User: The target is a bacterial 4Fe-4S ferredoxin-type domain-containing protein.

Target sequence: MVVITDECINCSACVDECENSAIYNAGEEFQLNGTTNAPLSEDYTFIVPELCTDCKSCIDVCAVSAIVEQ

Starting nanobody, numbered sequentially along the chain: EVQLVESGGGLVQPGGSLRLSCAASGRTDNILSMGWYRQAPGKGRELVAGIDVRRGKTGYADSVKGRFTISRDNAKNTLYLQMNSLRPEDTAVYYCAFNLLLYIDGRRRVPKYWGQGTLVTVSS

The two are predicted to dock like this:
Amino acid sequence: MVVITDECINCSACVDECENSAIYNAGEEFQLNGTTNAPLSEDYTFIVPELCTDCKSCIDVCAVSAIVEQ
Amino acid sequence: EVQLVESGGGLVQPGGSLRLSCAASGRTDNILSMGWYRQAPGKGRELVAGIDVRRGKTGYADSVKGRFTISRDNAKNTLYLQMNSLRPEDTAVYYCAFNLLLYIDGRRRVPKYWGQGTLVTVSS
């Protein structure tokens, strides 16, 4: 599972890299199964686990290494 | 909306230093983050250094860590990048960018605004 840690500085580089649109900016609502959901973080960029396919292309995009495998 | 203008680029020999500036005008009251990016010929644009404004957290790409320092001057709405120990590999167009936190059509959005870029060439 891929997660974004508090090392994130909110540059948004990873948001457009995800082909499944699983990555959202701090405070953004997201759609899951036709339902609007509250943001998973107000403080930094987050990944919606249910939308993530573990392709891991976002890890290499993050210049501050805030995106890690768990 | 915000307008960003970079300055300070130029030609410098390896081992030299440059200081880049990014002046912001317009609406600067809801800034989420600020950053310096670079794009070398034939490469994509990549983050070099960034600041999370609300947490005061800075971050650097591994390739510049220890050589570059990002800073800001709140009174002047200006972002800086001090570049020391420059290498030919640092040759690129450097861009500043701000991510703003705005409400657009009743939804929270985080648009990114870019400057026009300033060229840094490191060559003997």

Model: All structures and binding effects here are computed predictions, not measurements.

User: Up, down or flat: binding after changing the binder's Leu32 to Lys and Asn99 to Arg?

Model: Down, by prediction, so the starting design remains the incumbent. In CDR1, Lys32 trades packing on target Asn10 for a hydrogen bond to the target's Glu42 backbone. In CDR3, Arg99 keeps the bond to target Ser12 and also reaches Asn10 and Asn25. Binder Ser33 and Asp52 lose packing, which may outweigh those gains.

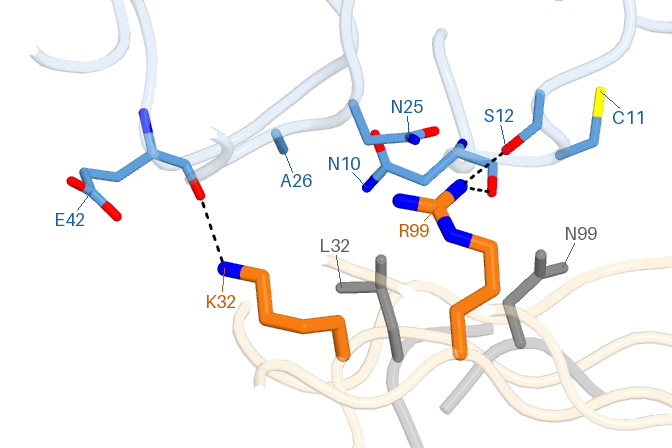
Leu32 to Lys and Asn99 to Arg near target Asn10, Ser12 and Glu42, with old side chains gray, new ones orange and target residues blue. These views use one predicted model apiece and draw its polar contacts as dashes; the text goes by what most predictions agree on, which may be fewer bonds.

User: Would a variant with Ser33 to Arg and Arg109 to Gln be preferred over the incumbent?

Model: No, the incumbent is predicted to bind better. Arg33 only repeats serine's contacts with target Asn10, while binder Leu32 loses its hold there, perhaps through crowding. Position 109 grazes target Glu28 either way.

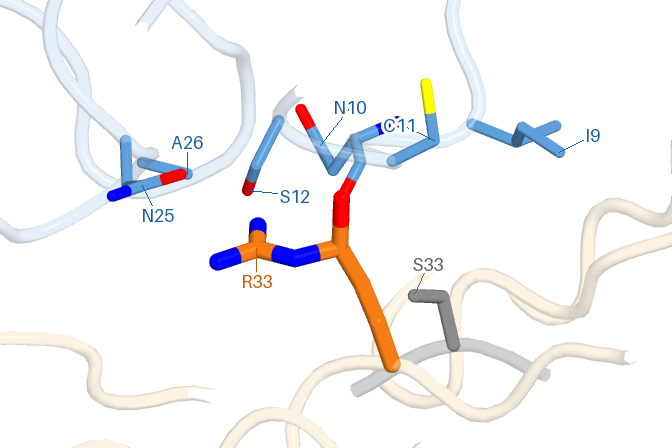
Ser33 to Arg beside target Ile9, Asn10 and Cys11.

User: Real talk, are Leu32 to Trp and Gly59 to Tyr good or bad news?

Model: Bad news: predicted binding suffers. Trp32 leaves target Asn10 for Asn25, Ala26 and Glu28, and Tyr59 rests against target Ile9 and Val64, which glycine hardly reaches. The binder shifts, possibly to fit the added bulk, and its framework Tyr37 and Leu47 lose target Cys11.

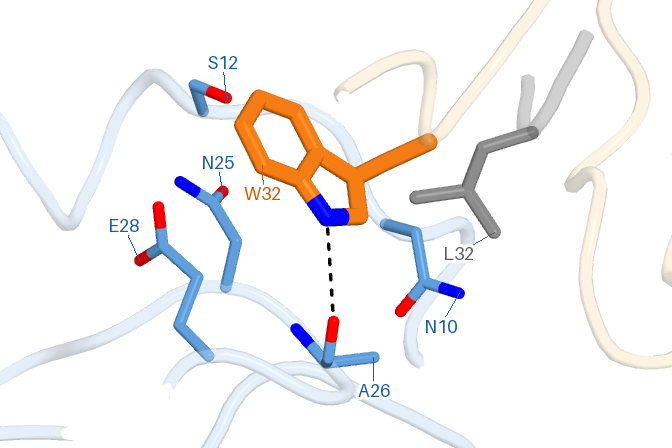
Leu32 to Trp near target Asn10, Asn25, Ala26 and Glu28.

User: Characterise the effect of Asp52 to Trp with Lys57 to Arg.

Model: Unfavourable: modelled binding suffers. In the incumbent's CDR2, Asp52 touches target Ile9 and hydrogen-bonds to Asn10, while Lys57 forms a salt bridge with target Glu7. The variant has no reliable pose, so poor room for tryptophan is only a guess.

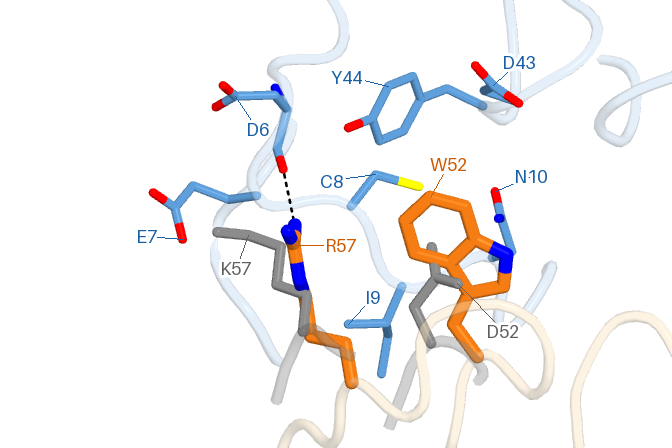
Asp52 to Trp and Lys57 to Arg, with target Glu7, Ile9 and Asn10.

User: In what direction, if any, would Arg55 to Thr and Val110 to Ser move binding?

Model: Downward, in the model. Arg55 hydrogen-bonds to the target backbone at Asp6 and Cys8, whereas the shorter threonine finds no lasting contact. Ser110 stays against target Asn25 and adds bonds from its own backbone to Asn25 and Glu28, apparently without compensating.

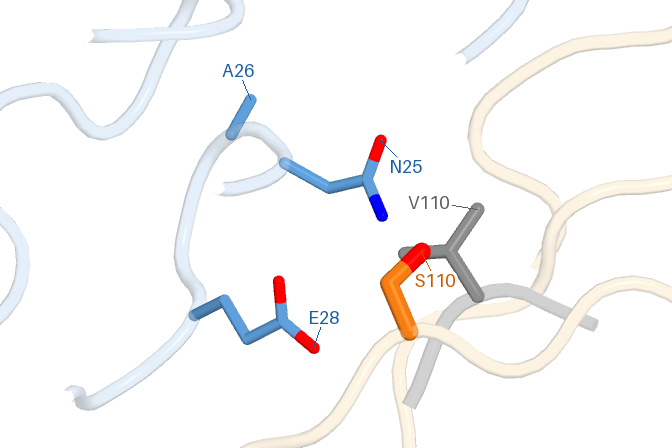
Val110 to Ser beside target Asn25 and Glu28.

User: Gly50 to Phe plus Arg108 to Asn: up, down or flat?

Model: Flat, as computed, so neither carries forward. Phe50 covers target Ile9, Asn10 and Cys11, where glycine only brushes Ile9. Asn108 exchanges packing on target Gly27 and a salt bridge to Glu42 for packing and backbone bonding with Glu29. Gains and losses may cancel.

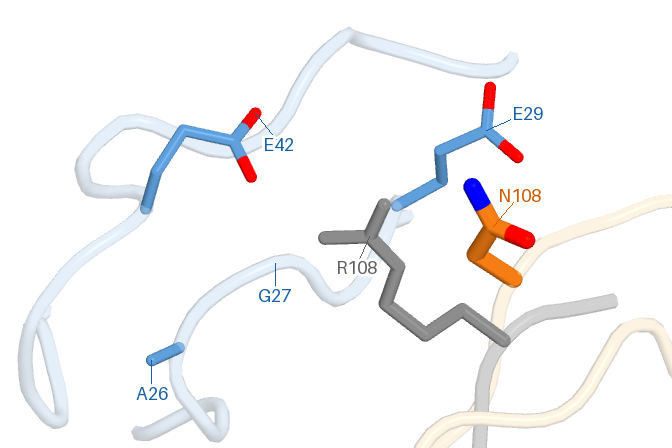
Arg108 to Asn near target Gly27, Glu29 and Glu42.

User: Would Asp52 to Ala with Arg55 to Leu be preferred?

Model: No; neither design is predicted to bind better, and the incumbent stays. Ala52 still touches target Ile9 but loses the hydrogen bond to Asn10. Leu55 gives up the bonds to target Asp6 and Cys8 and lies against Asp43 and Tyr44, so nonpolar packing may offset the lost polar contacts.

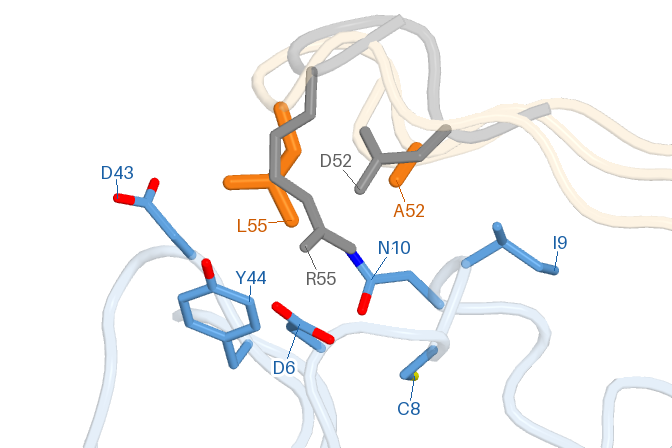
Asp52 to Ala and Arg55 to Leu near target Ile9, Asp43 and Tyr44.

User: What's the news for Ser33 to Phe and Asp52 to Asn?

Model: Good news: predicted binding rises, and this variant becomes the incumbent. Phe33 loses serine's bond to the target's Asn10 backbone but spreads its ring over Ile9, Asn10 and Cys11. Asn52 keeps aspartate's contacts and adds hydrogen bonds to the target backbone at Cys8 and Asp43, plausibly because an amide can donate to carbonyls where a carboxylate cannot. Binder Arg54 and Arg55 also settle against target Asp43, though the framework loses target Cys11. Either replacement could drive the gain.

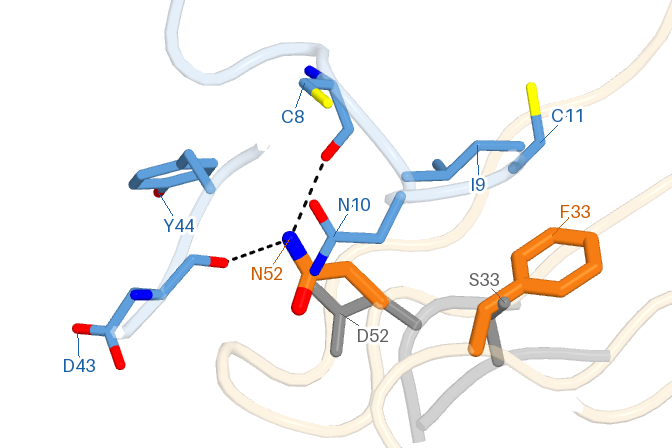
Ser33 to Phe and Asp52 to Asn near target Cys8, Ile9, Asn10 and Asp43.

User: How would you characterise Asn52 to Ile with Arg107 to Lys?

Model: Strongly unfavourable for predicted binding. Ile52 touches target Ile9, Asn10 and Tyr44 but cannot make asparagine's hydrogen bonds, a likely cost. Binder Lys57 also loses its salt bridge to target Glu7. Position 107 stays at the fringe, near target Glu29 and Gln31.

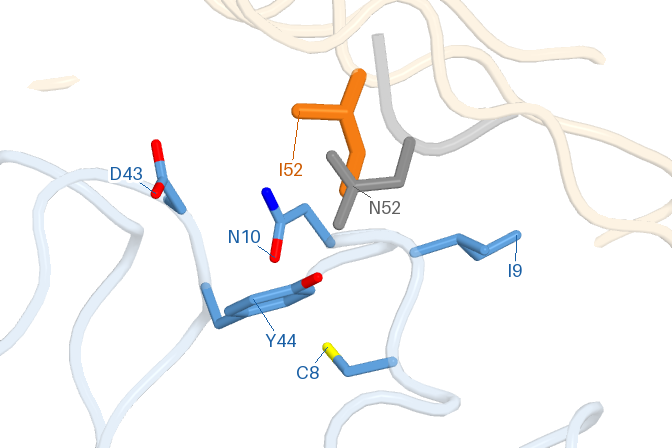
Asn52 to Ile among target Ile9, Asn10 and Tyr44.

User: Which way, if any, do Leu32 to Ile and Arg108 to Asn move binding?

Model: Neither way; predicted binding stays about level, and the incumbent holds. Ile32 swaps packing on target Ala26 for a bond from its backbone to Asn10. Asn108 keeps a bond to target Gly27 and gains Glu29 but loses the Glu42 salt bridge, seemingly an even trade overall.

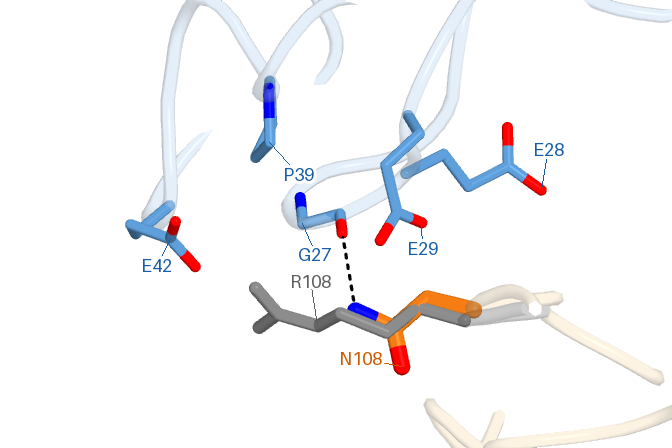
Arg108 to Asn with target Gly27, Glu29 and Glu42.

User: Up, down or flat after Met34 to Glu and Arg55 to Val?

Model: Up, by prediction, and both join the incumbent. Val55 keeps the packing on target Asp43 and Tyr44 without arginine's salt bridge, suggesting a compact nonpolar group suffices. Position 34 has no stable target contact before or after. Binder Leu32 gains a backbone bond to target Asn10 and binder Arg108 meets target Glu29, so the benefit may be indirect.

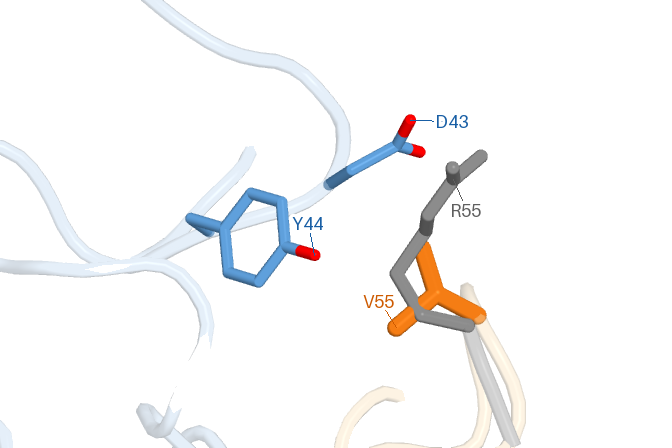
Arg55 to Val beside target Asp43 and Tyr44.

User: Would Asn52 to Asp with Val55 to Arg be preferred over that incumbent?

Model: No, the incumbent is expected to bind far better. Asp52 loses the bonds to the target's Cys8 and Asp43 backbones, consistent with a donor being useful here. Arg55 leaves target Asp43 and Tyr44 for Asp6 and Cys8, and binder Arg54 lets go of target Asp43 too.

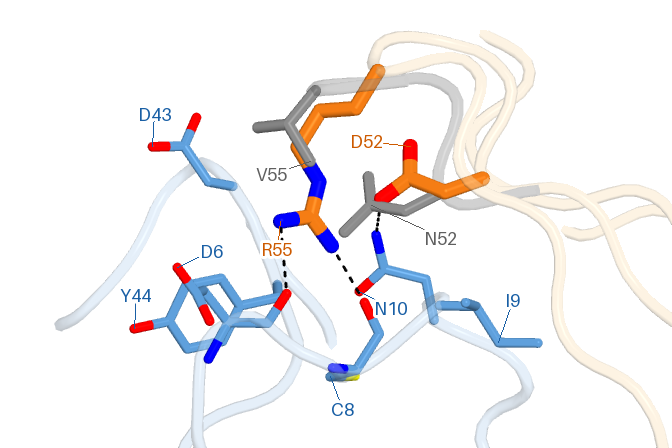
Asn52 to Asp and Val55 to Arg near target Asp6, Cys8 and Asp43.

User: Plainly, are Asn99 to Arg and Val110 to Leu good or bad news?

Model: Bad news: computed binding falls sharply. Arg99 holds target Ser12 but loses the Asn10 backbone, and Leu110 holds target Asn25 but loses Glu28. Binder Leu101, Arg108 and Lys112 also shed contacts, suggesting that the larger side chains unsettle CDR3.

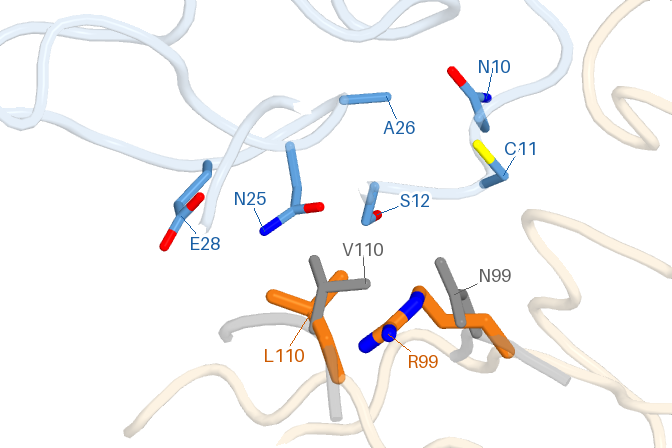
Asn99 to Arg and Val110 to Leu near target Asn10, Ser12 and Asn25.

User: Characterise Arg54 to Thr together with Arg109 to Tyr.

Model: Very unfavourable: modelled binding suffers greatly. Arg54 bonds to the target's Glu42 backbone and forms a salt bridge with Asp43; threonine manages only a bond to the Asp43 backbone. Tyr109 loses a marginal touch on target Glu28. Removing positive charge beside an acidic loop seems the likelier cause.

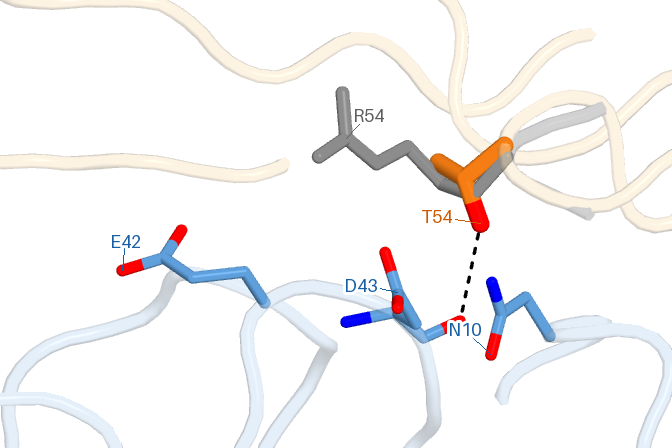
Arg54 to Thr beside target Glu42 and Asp43.

User: In what direction, if any, would Phe33 to Ser and Val55 to Arg take binding?

Model: Steeply downward, by prediction. Ser33 bonds to the target backbone at Ile9 and Asn10 but loses the ring's packing on Ile9 and Cys11. Arg55 adds a salt bridge to target Asp43 and a bond to Tyr44, while binder Leu32 and Asn99 lose their bonds to target Asn10. The new polar contacts appear a poor substitute.

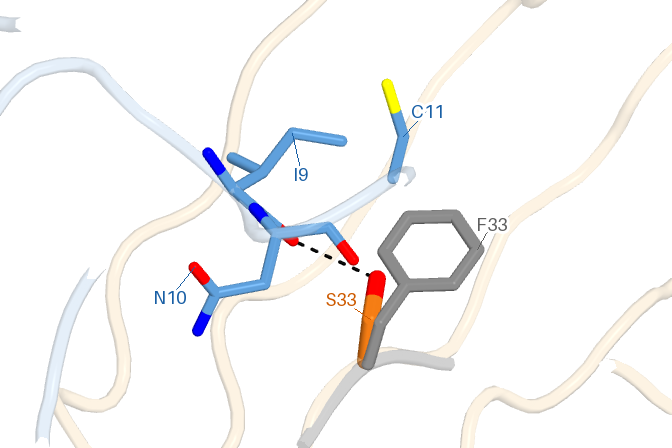
Phe33 to Ser beside target Ile9, Asn10 and Cys11.

User: Up, down or flat with Gly50 to Phe and Arg108 to Gln?

Model: Far down, as modelled. Phe50 reaches target Ile9 and Val64, while Gln108 keeps target Glu29 but loses Gly27 and Glu42. Binder Asn52 and Arg54 lose polar contacts with target Asp43. Phe50 is tolerated in the earlier variant with Ser33, so it may now be competing with Phe33 for space.

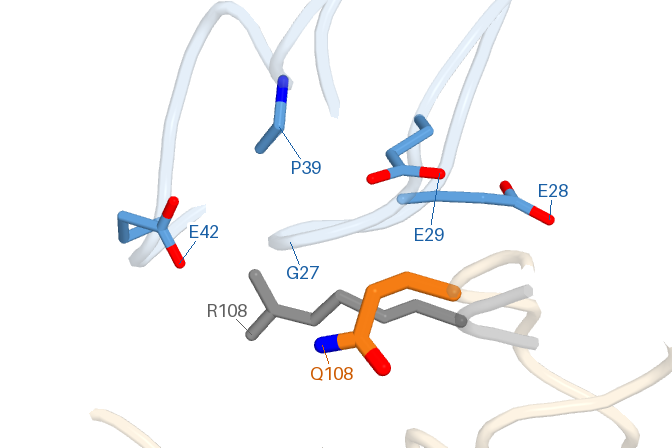
Arg108 to Gln near target Gly27, Glu29 and Glu42.

User: Would a variant carrying Phe33 to Ile and Arg54 to Tyr be preferred?

Model: No, predicted binding is far better for the incumbent. The variant removes both the ring over target Ile9 to Cys11 and the charge facing target Asp43. No dependable pose emerges, so its new contacts are unknown.

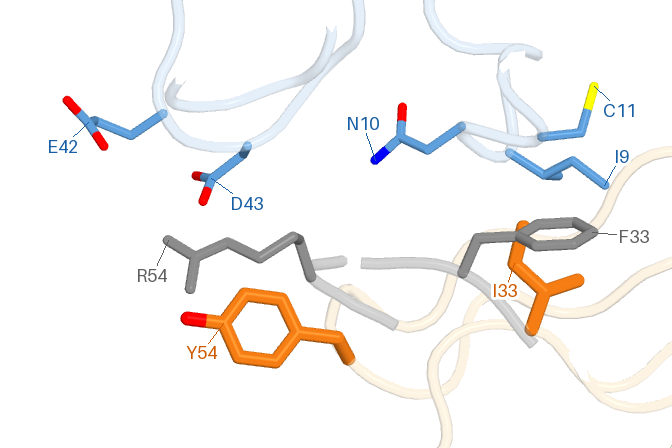
Phe33 to Ile and Arg54 to Tyr, with target Ile9, Cys11 and Asp43.

User: What's the news for Ile31 to Val and Arg108 to Asn?

Model: Good news: expected binding rises, making this the incumbent. Asn108 retains target Gly27 and Glu29, gives up the Glu42 salt bridge and bonds to Glu29 through its own backbone. Neither residue at 31 holds a target contact. Since the other Asn108 variants come out level, the contacts don't fully explain this gain.

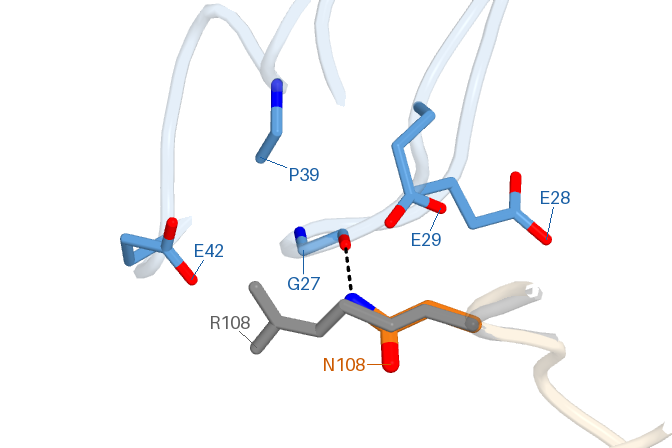
Arg108 to Asn alongside target Gly27, Glu29 and Glu42.

User: Characterise the effect of Asn52 to Leu and Gly59 to Lys.

Model: Strongly unfavourable for predicted binding, with no trustworthy pose to interpret. Leucine cannot reproduce asparagine's bonds to target Cys8, Asn10 and Asp43, and lysine adds charge where glycine skims the target's nonpolar Ile9 and Val64. Either could hurt.

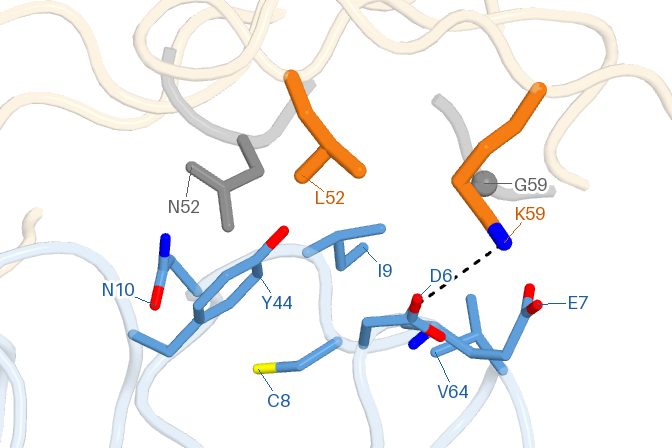
Asn52 to Leu and Gly59 to Lys, with target Cys8, Ile9 and Val64.

User: Which design is best overall?

Model: The incumbent, predicted to bind far better than the start. It carries Ile31 to Val, Ser33 to Phe, Met34 to Glu, Asp52 to Asn, Arg55 to Val and Arg108 to Asn.

Final sequence: EVQLVESGGGLVQPGGSLRLSCAASGRTDNVLFEGWYRQAPGKGRELVAGINVRVGKTGYADSVKGRFTISRDNAKNTLYLQMNSLRPEDTAVYYCAFNLLLYIDGRNRVPKYWGQGTLVTVSS

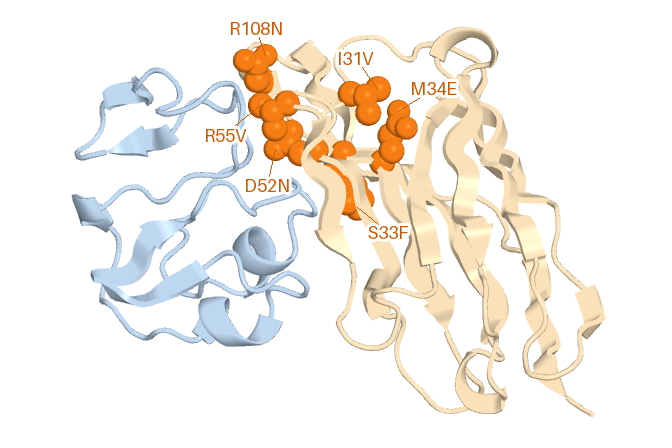
The final complex, with the target pale blue, the binder pale orange and side chains that differ from the start as orange spheres.

User: What does this target want from a binder?

Model: The predictions favour packing against its loops while hydrogen-bonding to their backbone, though paired replacements make each preference an inference. At the centre, that means an aromatic ring at binder 33 over target Ile9 to Cys11, and a small amide at binder 52 bonding to target Cys8, Asn10 and Asp43.

Around these, they favour positive Arg54 and Lys57 facing target Asp43 and Glu7, and compact Val55 against target Asp43 and Tyr44. In CDR3, modest side chains fit: Asn99 at target Asn10 and Ser12, Asn108 at target Gly27 and Glu29, and Val110 at target Asn25 and Glu28.

They disfavour variants that put large nonpolar groups or aspartate in place of binder Asn52, remove Phe33 or Arg54, or bring lysine or tryptophan to 32 or arginine to 99. Added contacts seem worth little when neighbouring residues lose theirs.